A minibinder on the SKP1 POZ domain of Hepatospora eriocheir

The binder covers a largely helical surface of the SKP1 component POZ domain-containing protein from Hepatospora eriocheir, where methionine, leucine and aromatic side chains lie among charged ones. It has 64 residues, forming two helices and a C-terminal tail. All structures and outcomes here are computed by structure prediction, not measured.

Target sequence: MIKKIKMITKDKTVLPVGYKSFNKFRMICKMIELHPLDQNYEFEIPFDSKILLQVCDFAANDNVKLVKNYNPINIHFKNDVVQKLENHSFETLVSILSLAMYLDYPFLSELIGKLISIKLSPLPKTDLLKYTQFNAEKCDNEE

Starting binder: SKRERIEEEMAEFQARLARVMGFFLDVLARTPSGSTIEAVRGIFRRFRRVYRRKRRAFPRFPRR

Each mutant is made from, and compared with, the parent sequence, meaning the best design so far. Mutated residues belong to the binder.

Mutant 1. R63→D gives a predicted loss of affinity. In the tail, R63 pairs its backbone with target E42 and forms a salt bridge with E44. Aspartate would probably be repelled by both glutamates, although the mutant has no reliable pose to show this.

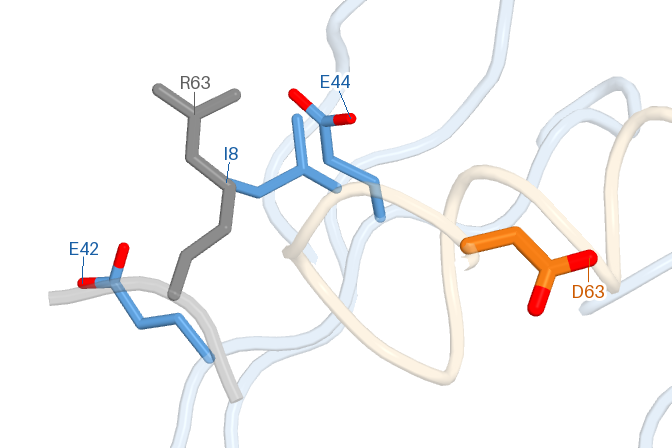
R63→D overlaid on the parent's pose near target E42 and E44, with the old side chain gray, the new one orange and target residues blue. Dashes in these pictures mark polar contacts in a single prediction; the text goes by what most predictions agree on, which may be fewer bonds.

Mutant 2. Against the parent sequence, R16→Y with R63→K likely loses on binding by a wide margin. R16, in helix 1, lies against target M101 and P106 and pairs with D104. Tyrosine cannot form that salt bridge, while lysine keeps the tail's charge. The placement is uncertain, and neither mutation can be blamed alone.

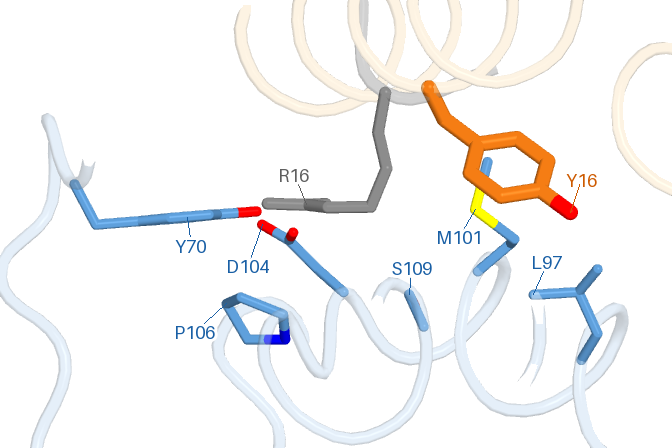
R16→Y overlaid on the parent's pose near target M101, D104 and P106.

Mutant 3. After F24→R, the binder is predicted to hold the target far more loosely. F24, in helix 1, rests against target L97, I116, S117 and L120. No dependable pose emerges, but placing a charge in this mostly nonpolar patch is presumably costly.

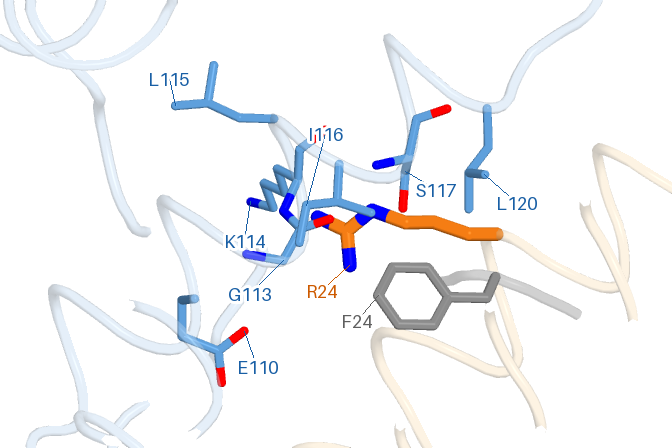
R24 from F24→R, overlaid on the parent's pose beside target I116, S117 and L120.

Mutant 4. The affinity of the A39→P, K54→Y mutant probably sinks far below the parent's. In helix 2, A39 touches target F90, while K54 lies along M27 and Y102 and hydrogen-bonds to the Y102 backbone. Proline could distort the helix, and tyrosine could forfeit that bond; the unresolved binding mode leaves both possibilities open.

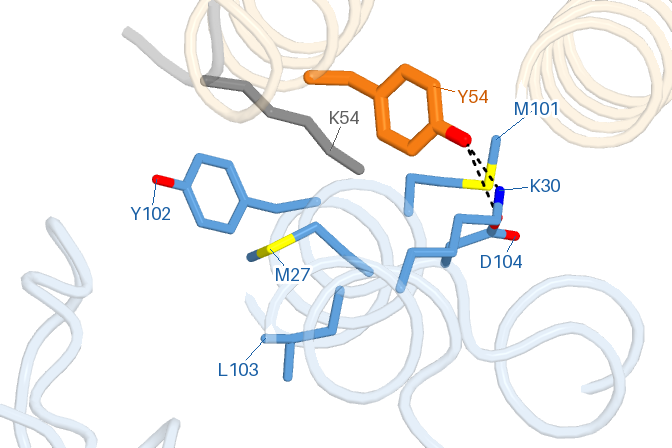
K54→Y near target M27 and Y102.

Mutant 5. Against the target, K2→L with F24→L performs worse than the parent in prediction, and its position is uncertain. K2, at the start of helix 1, has no stable contact to lose. Leucine keeps position 24 nonpolar but may fill less of the patch around target I116 and L120, though its effect is not isolated.

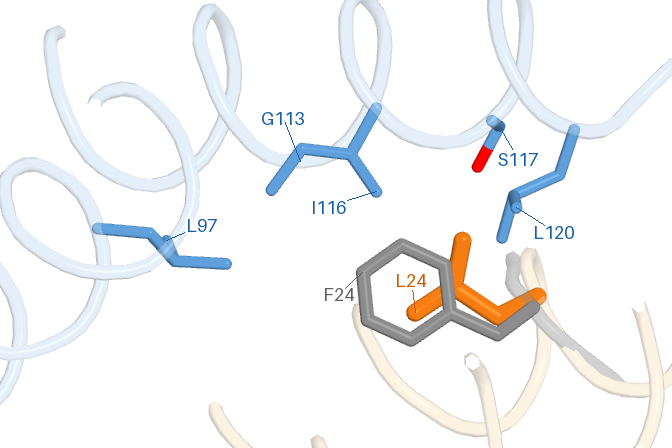
F24→L among target L97, I116 and L120.

Mutant 6. The change is F58→H, and the predicted hold is much looser. F58, in helix 2, leans on target M27 and M31. Methionines favor broad nonpolar rings, so the smaller, more polar histidine is plausibly a poor partner. Its own contacts cannot be established.

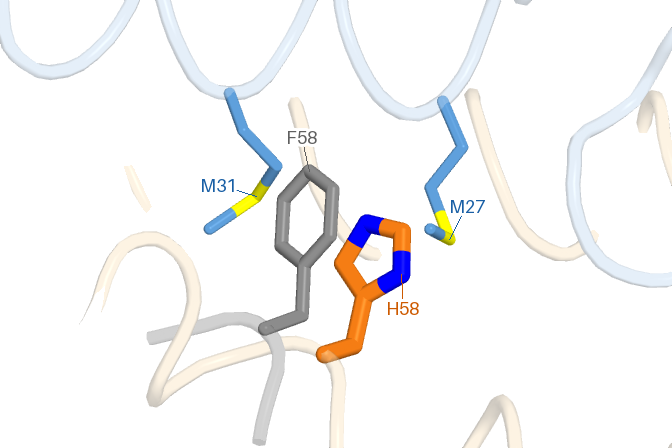
F58→H beside target M27 and M31.

Mutant 7. F23→R with F47→W brings a large predicted loss of affinity and no trustworthy pose. F23, in helix 1, covers target G113 and K114; F47, in helix 2, meets L97. Arginine would bring like charge near K114, and tryptophan may crowd L97. Either could account for the loss.

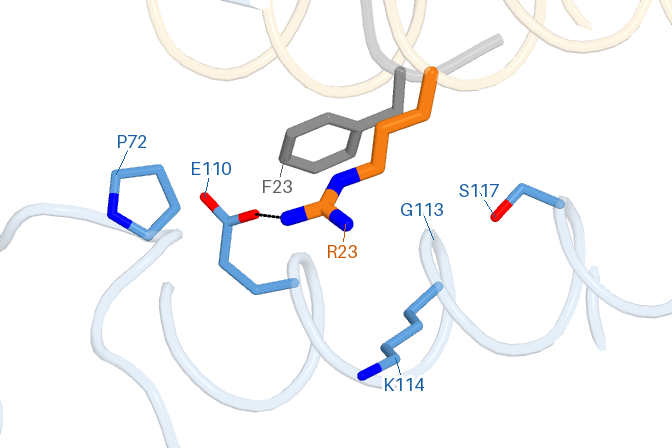
F23→R near target G113 and K114.

Mutant 8. Against the parent sequence, A57→G likely loses on binding. A57 only grazes target Y102, and the mutant cannot be placed with confidence, so contacts explain little. Glycine's flexibility may weaken this end of helix 2.

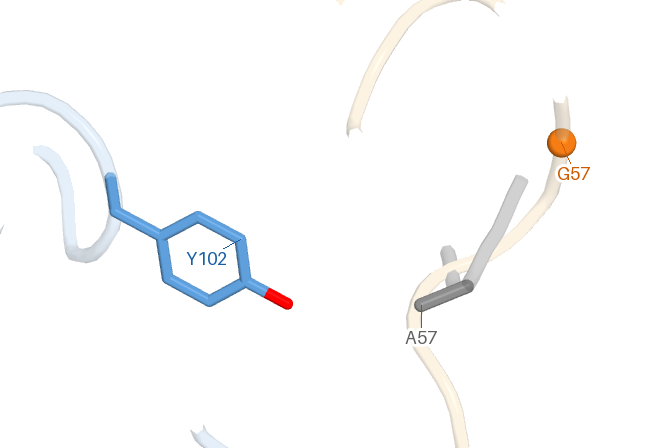
A57→G overlaid on the parent's pose near target Y102.

Mutant 9. After R19→I and K54→A, the binder is expected to hold on far more loosely, with no settled orientation. R19, in helix 1, hydrogen-bonds to target Y70, touches P72 and pairs with E110. Isoleucine cannot make those polar bonds, and alanine cannot replace the bond from K54 to the Y102 backbone. The two costs cannot be separated.

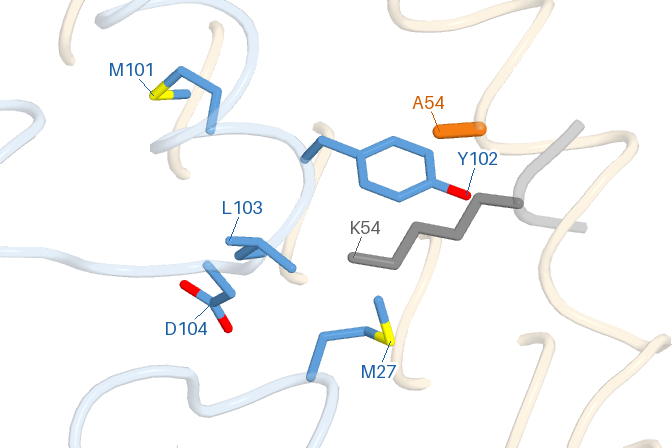
K54→A near target M27 and Y102.

Mutant 10. With F13→L and R53→V, affinity probably falls far below the parent's. F13, in helix 1, contacts target M101, and R53, in helix 2, contacts P46. Both replacements are smaller and may fall short of these partners, but without a credible pose this remains conjecture.

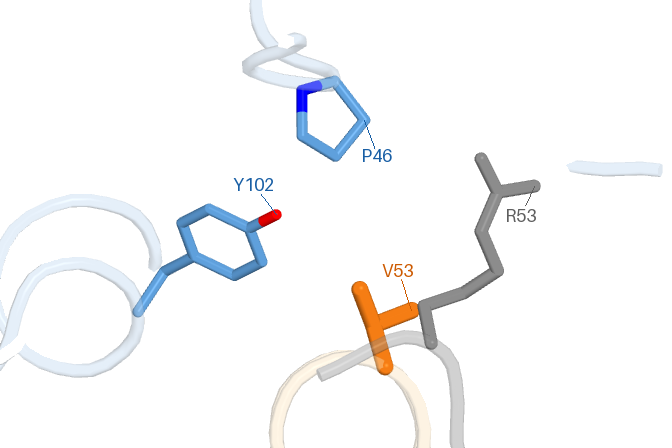
R53→V near target P46 and Y102.

Mutant 11. F47→R performs far worse than the parent against the target, as modelled. No convincing arrangement is found. The mutation replaces a ring lying on target L97 with a charged group, which probably suits that nonpolar surface badly.

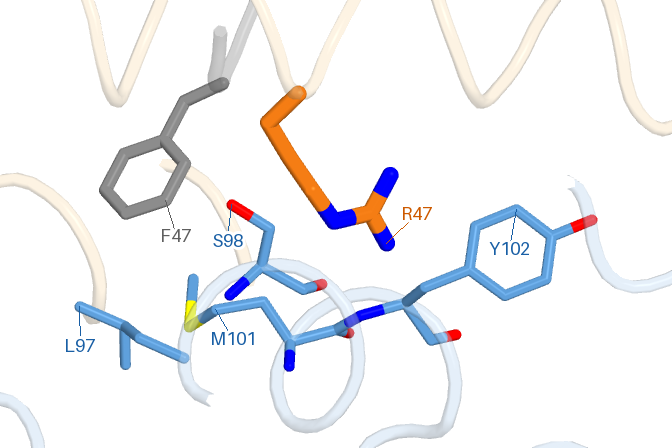
F47→R overlaid on the parent's pose near target L97 and S98.

Mutant 12. The change is K2→Y, and the predicted hold is neither tighter nor looser. Tyrosine reaches target L34, where lysine had no lasting contact, while binder E9 loses touch with target M27. The added contact at the edge brings no evident net benefit, and the parent sequence is kept.

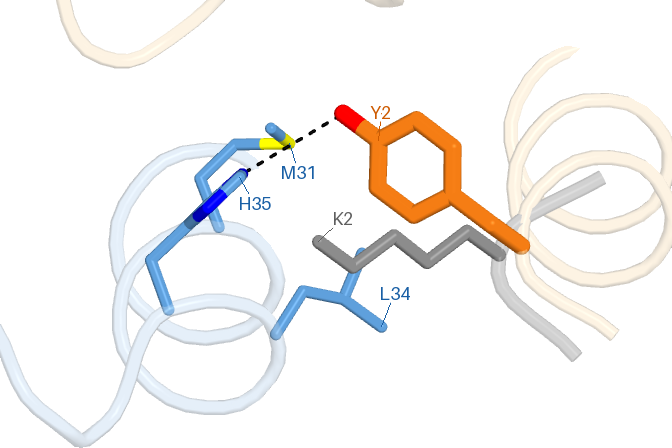
K2→Y near target M31, L34 and H35.

Mutant 13. R53→L gives a large predicted gain in affinity. Leucine keeps the contact with target P46 and adds Y102, suggesting that it fits between these two rings better than charged arginine does. Valine, tried only alongside another mutation, is shorter and less suited to a helix. Elsewhere, binder V50 gains target M101, while binder R46 loses its salt bridge to E91. This mutant becomes the parent sequence.

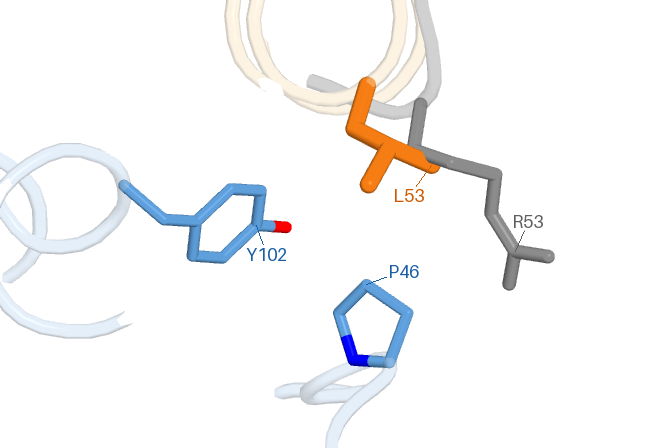
R53→L beside target P46 and Y102.

Mutant 14. Against the new parent, R19→V with F47→M likely wins on binding. R19, by now touching only target P72, gives way to a valine that just brushes E110. M47 keeps L97 and adds S98, perhaps because a flexible, uncharged chain follows this surface well. The credit cannot be divided, and both mutations are carried forward.

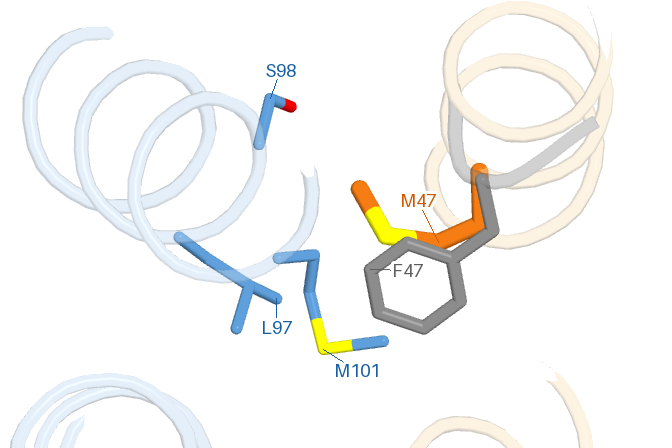
F47→M near target L97, S98 and M101.

Mutant 15. After F58→Y, the binder is predicted to hold on about as tightly as the parent, which is retained. Tyrosine keeps target M27 and M31 but loses the contact that F58 now makes with L34. Compared with histidine, this suggests that the six-membered ring matters and that a hydroxyl is tolerated.

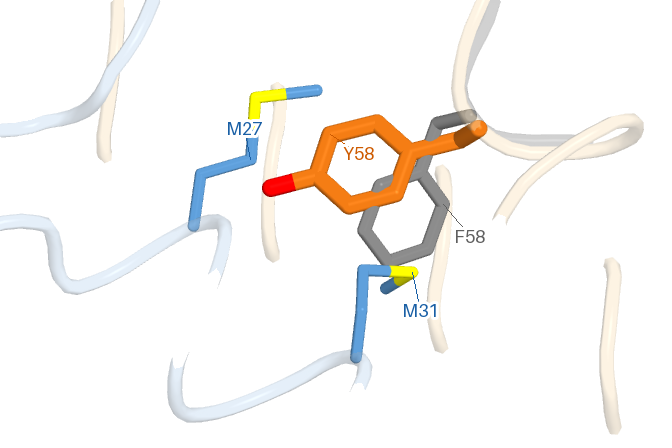
F58→Y beside target M27 and M31, with the old binder overlaid on the new pose.

Mutant 16. The affinity of the F13→L mutant probably sinks below the parent's, so the mutation is dropped. Leucine still touches target M101, and binder R46 even gains a hydrogen bond to S95, so the contacts do not explain the loss. An aromatic face may simply suit the methionine better.

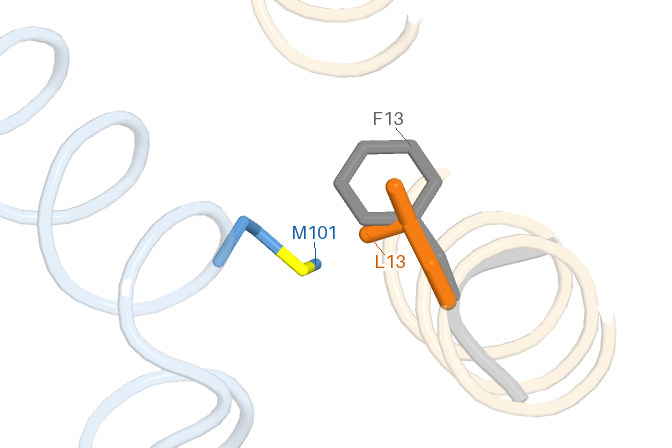
F13→L beside target M101.

The best design is mutant 14, carrying R19→V, F47→M and R53→L. It has a confidently modelled interface and is predicted to bind far better than the starting binder.

Final binder: SKRERIEEEMAEFQARLAVVMGFFLDVLARTPSGSTIEAVRGIFRRMRRVYRLKRRAFPRFPRR

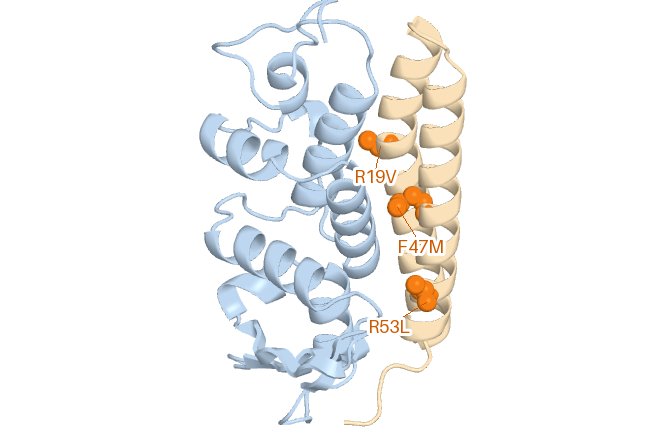
The final complex, with the target pale blue, the binder pale orange and side chains that differ from the start as orange spheres.

The predictions favor nonpolar coverage from both binder helices. In helix 1, they favor phenylalanine at 13 against target M101 and at 24 against I116 and L120. In helix 2, they favor leucine at 53 against P46 and Y102, an uncharged side chain such as methionine at 47 against L97, and phenylalanine or tyrosine at 58 against M27 and M31. Keeping binder R16, F23 and K54 is prudent, although each was changed only in pairs, whereas position 19 can do without its charge. The predictions argue against arginine at 24 or 47, leucine at 13, histidine at 58, glycine at 57 and aspartate at 63 near the target's glutamates.